The target is a DUF3368 domain-containing protein from Terriglobia. Its site combines helices and loops into a nonpolar, glycine-rich patch bordered by charged side chains.

Target sequence: MIAVADTSPISYLVVIREIDLLPKLFAQVVVPRAVIAELLHEDAPEAVRGWASKLPPWISAQDNPVGLTVGMEKLQAGEQAAILLAESIAADMILIDEKSARRVASDRGLRVTGTLGVLGEAAARGLVELAPAIDRLRKTNFRYSPALLKAALDRYGHR

Starting minibinder, 65 residues: SREERIREHQAFLDSLLEAMRENERDYLENYLGDHQGLEDYEMILEFLQELVRFYELYIEKYEAQ

A model of the two together, with the target as the first chain:
Amino acid sequence: MIAVADTSPISYLVVIREIDLLPKLFAQVVVPRAVIAELLHEDAPEAVRGWASKLPPWISAQDNPVGLTVGMEKLQAGEQAAILLAESIAADMILIDEKSARRVASDRGLRVTGTLGVLGEAAARGLVELAPAIDRLRKTNFRYSPALLKAALDRYGHR
Amino acid sequence: SREERIREHQAFLDSLLEAMRENERDYLENYLGDHQGLEDYEMILEFLQELVRFYELYIEKYEAQ
């Protein structure tokens, strides 16, 4: 399975120290250069910039695709590049968190997930403890109730 | 077997869809008009939909083999 990742899921997973879940869930993780530039930006958290300065070997960094951005004018450059890249390589999933970017990707026929979907699926596979991971995520600007999400996963996410 | 894996993934997908219906019923029966109850409903719904997308993909991949 091939995933294209946008900036936000990478940033959150790095900050909470769970970025290594990605190569356990996906055979290939592909990142456009626009996303890498955003991860290296001076406004990015120091942990994210440090990680992005020395990408792990399982990240496939690819040039930004050339394509039409009609209907994406309000999206960030990384989001546009990720959507176009996912289309051009027929990726199995695109990892995006921002609501309007997720809608645009879905409307273009892409299968969308994000930070929460990665954590939830990893937890369902026993690769991570969901509640502690969500607690770390909540200390960012990510707004979820760890207790409610853990309860939902414990009821329906275990195998 | 391939057929067993599809059945297992379908069963889990069905349980997620049932959880979405339960979440809606719980909101409508106990929390309608409550701002916090709506936020909790929407948060759990989004989480369950994220998992549904994974299992839809898994089933699709096994069926294509």
């Amino acid at each position: 399975m091939i995933a294209v990742a946008d900036t936000s899921p990478i940033s959150y997973l790095v900050v909470i120290r769970e970025i290594d879940l990605l190569p356990k869930l996906f055979a290939q993780v592909v990142v456009p250069r626009a996303v890498i530039a955003e991860l290296l930006h001076e406004d990015a958290p120091e942990a994210v910039r440090g990680w992005a300065s020395k990408l792990p070997p399982w990240i496939s960094a690819q040039d930004n695709p050339v394509g039409l951005t009609v209907g994406m004018e309000k999206l960030q450059a990384g989001e546009q590049a990720a959507i176009l890249l996912a289309e051009s390589i027929a990726a199995d999933m695109i990892l995006i968190d921002e609501k309007s970017a997720r809608r645009v990707a879905s409307d273009r026929g892409l299968r969308v997930t994000g930070t929460l979907g990665v954590l939830g699926e990893a937890a369902a596979r026993g690769l991570v403890e969901l509640a502690p991971a969500i607690d770390r995520l909540r200390k960012t600007n990510f707004r979820y109730s760890p207790a409610l999400l853990k309860a939902a996963l414990d009821r329906y996410g275990h195998r | 077997s391939r057929e067993e894996r599809i059945r297992e993934h379908q069963a889990f997908l069905d349980s997620l869809l049932e959880a979405m219906r339960e979440n809606e019923r719980d909101y409508l029966e106990n929390y309608l008009g409550d701002h916090q109850g709506l936020e909790d409903y929407e948060m759990i719904l989004e989480f369950l939909q994220e998992l549904v997308r994974f299992y839809e993909l898994y089933i699709e991949k096994y069926e294509a083999q």

The binder meets the site mainly through its second helix, with its first helix alongside. All structures and binding effects here are computed predictions, not experimental measurements. Each trial modifies the incumbent, the best design so far, and is compared with it.

## Trial 1

Binder Phe12 touches target Tyr156, Ile44 meets target Leu148, and Glu50 pairs with target Arg102. What does F12L/I44E/E50L do?

Predicted affinity decreases sharply, and no reliable pose emerges. Losing a salt bridge and placing a charge beside leucine could both contribute.

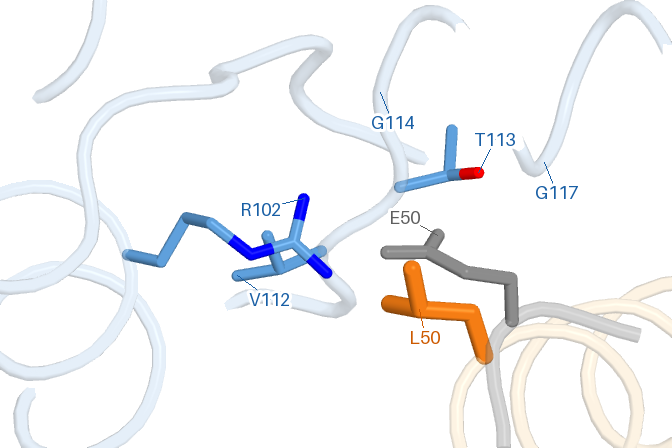
E50L overlaid on the incumbent's pose near target Arg102 and Thr113, with the old side chain gray, the new orange and target residues blue. Throughout, dashed lines are the polar contacts of just the one model drawn; a bond that most other predictions lack is treated as absent in the text.

## Trial 2

Binder Glu8 has no steady partner, Ala19 touches target Tyr156, and Leu57 lies against target Met1, Asp92, Met93 and Arg111. How does E8D/A19V/L57Q fare?

It comes out far behind in the prediction, its placement uncertain. Polar glutamine may suit the methionines poorly, though its effect is not isolated.

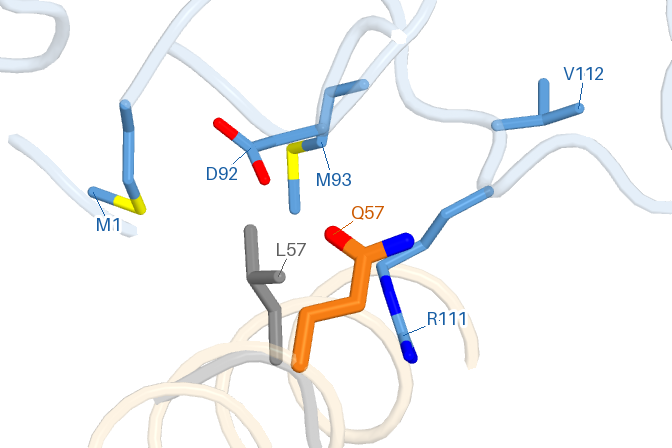
L57Q overlaid on the incumbent's pose near target Met1 and Met93.

## Trial 3

Binder Ile44 contacts target Leu148, Leu51 covers target Gly120 and Glu121, and Tyr58 hydrogen-bonds to target Glu121 and Arg125. What follows from I44K/L51S/Y58L?

A large predicted loss follows, without a dependable pose. Serine offers less packing surface, and leucine cannot reproduce tyrosine's hydrogen bonds; either may matter.

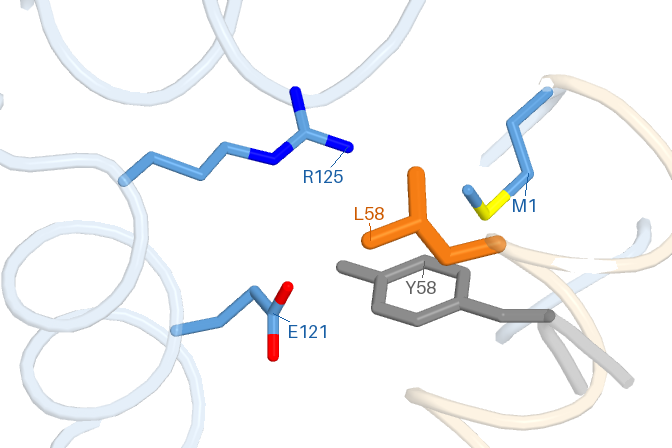
Y58L beside target Met1, Glu121 and Arg125.

## Trial 4

Binder Ala19 touches target Tyr156, while Glu22 and Glu60 form salt bridges with target Arg155 and Arg111, respectively. Where does A19R/E22N/E60K land?

It greatly underperforms in silico, leaving its contacts unresolved. A more positive binder plausibly suits these arginines less well.

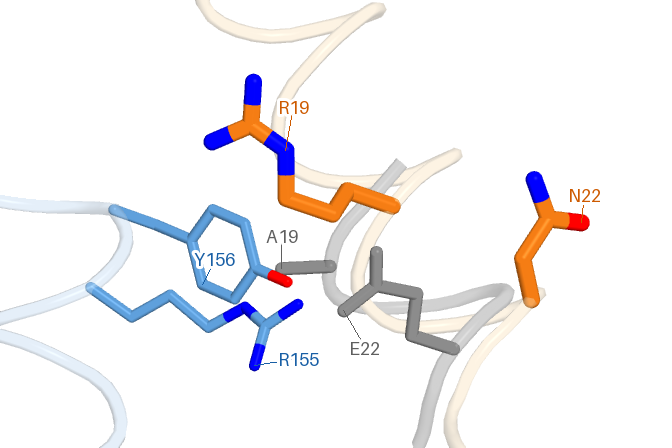
A19R/E22N overlaid on the incumbent's pose near target Arg155 and Tyr156.

## Trial 5

Binder Ala19 meets target Tyr156, Glu50 pairs with target Arg102, and Phe54 nestles against target Phe26, Met93 and Gly117. What about A19Y/E50R/F54R?

The combination is predicted to weaken binding greatly and yields no trustworthy pose. Likely liabilities include repulsion from target Arg102 and burial of a charge.

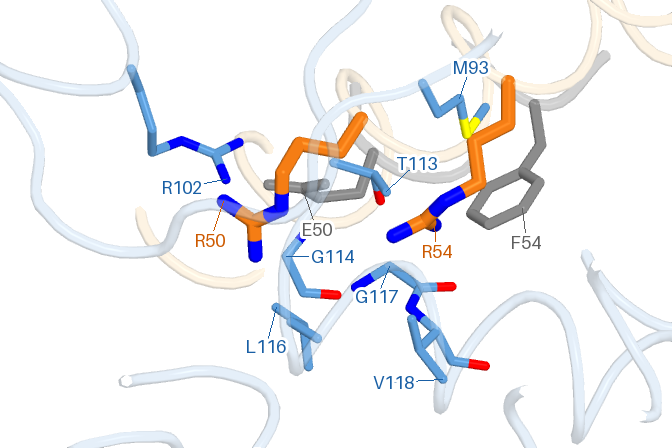
E50R/F54R overlaid on the incumbent's pose near target Met93 and Arg102.

## Trial 6

Binder His9, in the first helix, makes no steady target contact. Does H9F matter?

It brings a large predicted loss, with no settled placement. The contacts do not explain why.

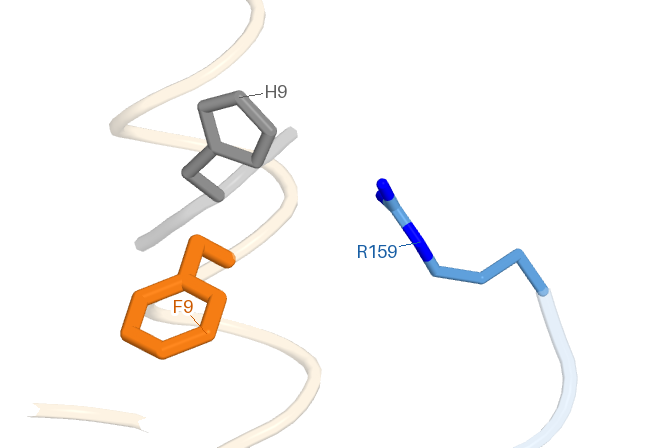
H9F overlaid on the incumbent's pose near target Arg159.

## Trial 7

Binder Met43 and Glu46 both contact target Tyr144, while Phe54 rests against target Phe26 and Met93. How does M43H/E46S/F54N compare?

Predicted affinity decreases steeply, and the pose is uncertain. Lost nonpolar packing is a plausible cause, but no single change can be blamed.

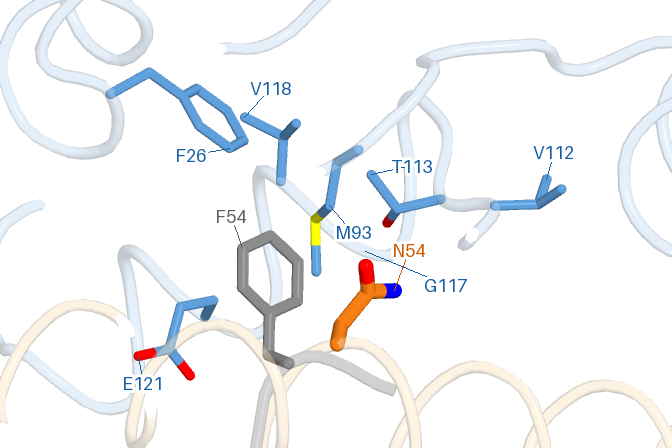
F54N overlaid on the incumbent's pose near target Phe26, Met93 and Thr113.

## Trial 8

The starting design is still the incumbent, and its Arg53 sits close to target Arg102. What happens with R53Y?

Predicted affinity increases greatly, making this variant the incumbent. Tyr53 lies against target Met93 and Arg111, and binder Phe47 gains contact with target Gly117 and Tyr156, although binder Glu60 loses its salt bridge. Relief of charge repulsion and added packing probably both help.

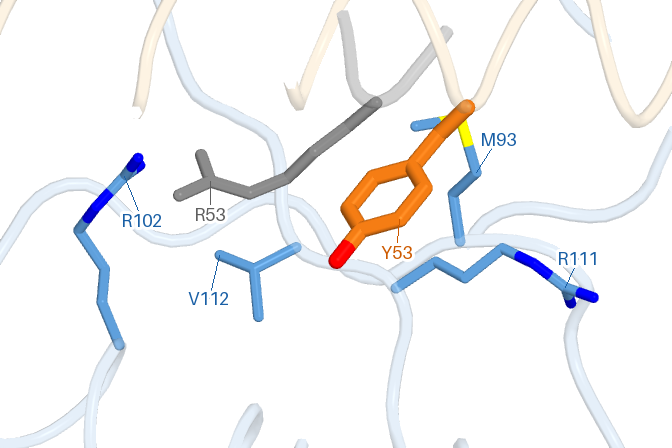
R53Y among target Met93, Arg102 and Arg111.

## Trial 9

Binder Phe47 spans target Leu116, Gly120, Leu148 and Ala152, while Tyr53 and Leu57 share target Met93 and Arg111. What does F47M/Y53I/L57I yield?

It falls far behind in the prediction and cannot be placed reliably. The replacements are hydrophobic, so the shape of the lost rings may matter.

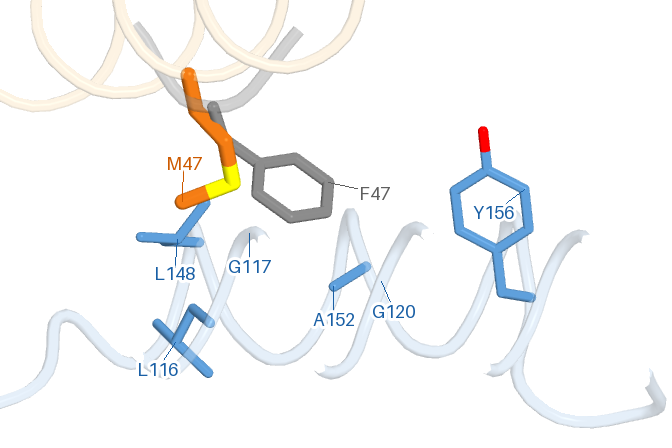
F47M overlaid on the incumbent's pose near target Leu116, Gly120 and Leu148.

## Trial 10

Binder Tyr53 leans on target Met93 and Arg111. How does Y53N perform?

It underperforms in silico, so tyrosine stays. Asn53 hydrogen-bonds to the backbone of target Val112, but binder positions 53 and 57 both lose contact with target Met93. The bond apparently does not repay the lost packing in this setting.

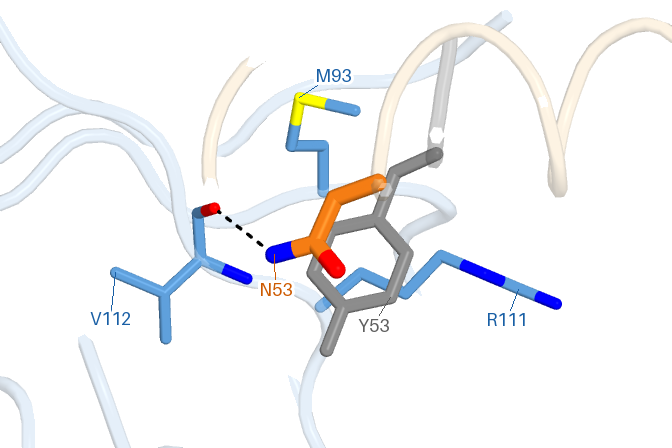
Y53N beside target Met93, Arg111 and Val112.

## Trial 11

Binder Phe12 now lacks a steady contact, Glu50 engages target Arg102 and Thr113, and Tyr53 touches target Met93 and Arg111. What comes of F12E/E50D/Y53N?

The result is a predicted gain, and all three changes enter the incumbent. Glu12 forms a salt bridge with target Arg155 and a hydrogen bond to target Tyr156. The shorter Asp50 keeps the bridge to target Arg102 and hydrogen-bonds to the target backbone at Gly114, as Asn53 does at Val112.

Since Y53N alone is a predicted loss, the benefit probably comes from one or both of its companions, or from their interplay with it.

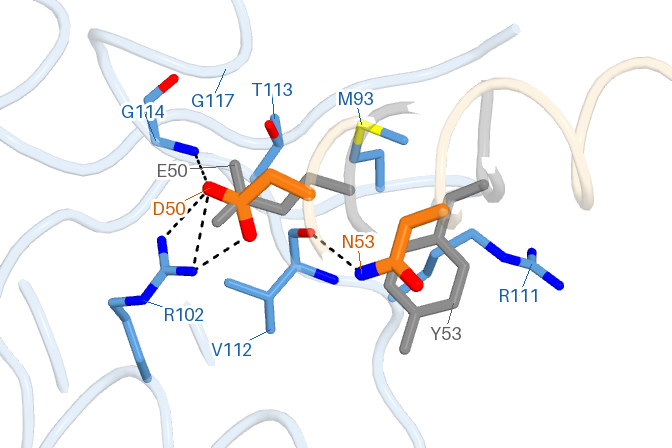
E50D/Y53N near target Arg102, Val112 and Gly114.

## Trial 12

Binder Leu57 contacts target Met1, Asp92 and Arg111. What is the effect of L57I?

Predicted affinity is about the same, and leucine stays. Ile57 keeps those neighbours and adds target Met93, suggesting that either isomer fits. This points toward the aromatic replacements as the cause in trial 9.

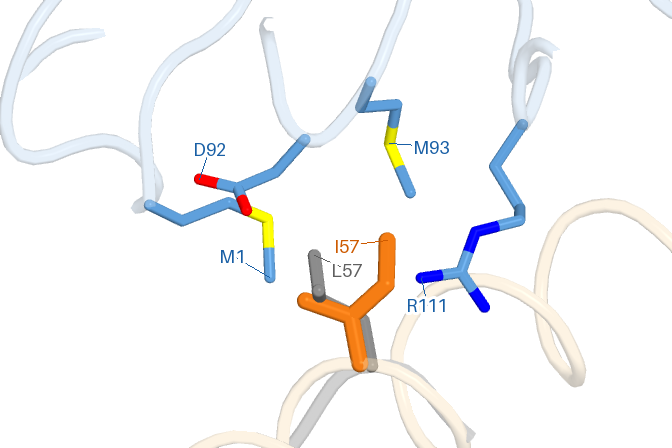
L57I among target Met1, Asp92, Met93 and Arg111.

## Trial 13

Binder Leu51 touches target Glu121 and Tyr156. How does L51V turn out?

It is predicted to weaken binding greatly. Val51 retains only target Tyr156, and binder Met43 loses target Ser145. The shorter, beta-branched valine may fill this space poorly, and it is also less favorable in a helix.

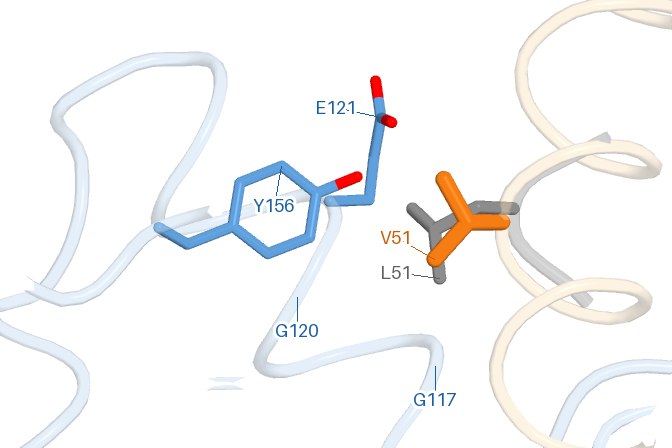
L51V near target Gly120, Glu121 and Tyr156.

## Trial 14

Binder Met43 lies along target Arg143, Tyr144, Ser145 and Leu148; Leu45 has no steady partner; and Leu57 meets target Met1, Asp92 and Arg111. Where does M43Q/L45Q/L57I rank?

It comes out roughly level in the prediction and is not kept. Gln43 still touches target Leu148 and hydrogen-bonds to the backbone of target Ser145, perhaps offsetting lost packing. Ile57 again reaches target Met93.

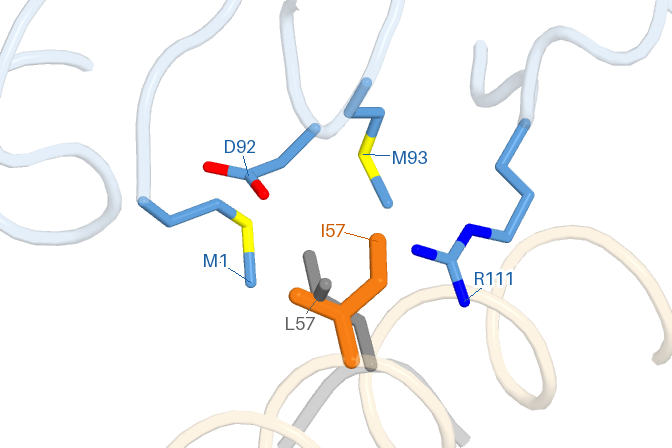
L57I with target Met1, Asp92, Met93 and Arg111.

## Trial 15

Binder Leu45 sits in the second helix without a lasting target contact. What does L45Q do alone?

Predicted binding is essentially unchanged, and the incumbent stands. Gln45 also finds no steady partner, which probably explains the tolerance.

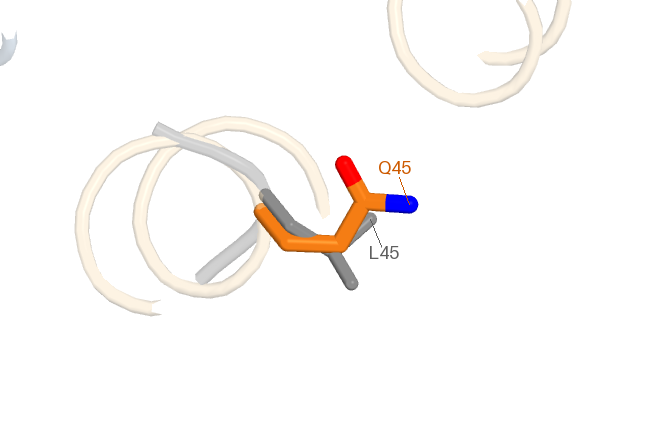
L45Q, with no target residue close enough to draw.

## Trial 16

Binder His9 has no steady contact, Phe54 meets target Phe26, Met93, Thr113 and Glu121, and Leu57 touches target Met1, Asp92 and Arg111. How does H9N/F54I/L57V fare?

It shows a large predicted loss. Asn9 hydrogen-bonds to target Arg155 and Val57 keeps its neighbours, but Ile54 no longer reaches target Phe26. Binder Glu12, Ser15 and Leu16 each lose an interaction, and binder Arg2 approaches the like-charged target Arg125. Losing the ring may contribute, but position 9 is also sensitive in trial 6, so the cause remains open.

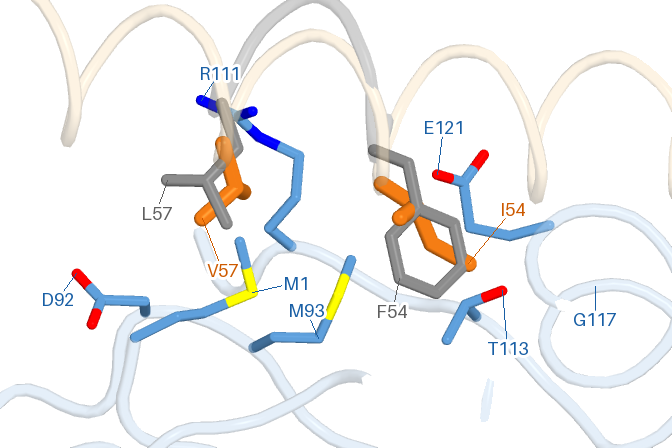
F54I/L57V near target Met1, Met93, Thr113 and Glu121.

## What the predictions favor

The best design is that of trial 11, which differs from the start by F12E/E50D/R53N and far outperforms it in silico.

Final sequence: SREERIREHQAELDSLLEAMRENERDYLENYLGDHQGLEDYEMILEFLQDLVNFYELYIEKYEAQ

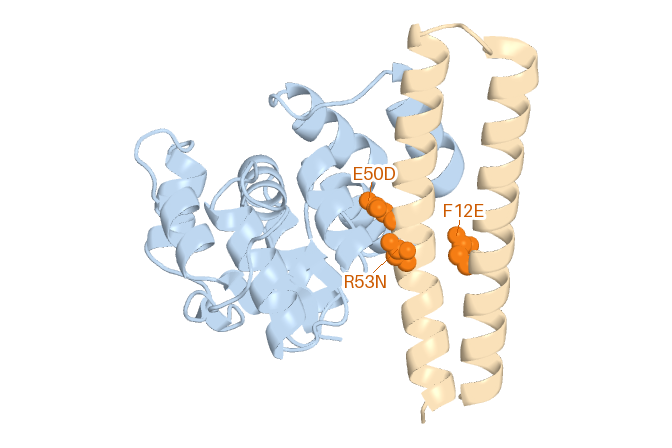
The final complex, with the target pale blue, the binder pale orange and the F12E/E50D/R53N side chains as orange spheres.

The predictions favor a large nonpolar core on the binder's second helix: Phe47 over target Gly117 and Gly120, Leu51 against target Glu121 and Tyr156, and Phe54 reaching target Phe26. Binder Tyr58 adds hydrogen bonds to target Glu121 and Arg125. Of these binder residues, only Leu51 is tested alone.

Around this core, they favor acidic groups facing the target's arginines, with binder Glu12, Asp50 and Glu60 paired to target Arg155, Arg102 and Arg111, respectively. Binder position 53 suits an uncharged residue: tyrosine as a single change, or asparagine alongside Glu12 and Asp50. Position 57 accepts leucine or isoleucine, and glutamine is tolerated at 45 and apparently at 43.

The predictions argue against positive charge near target Arg102, shortening binder Leu51, placing phenylalanine at binder position 9 and, less directly, giving up the core's aromatic rings.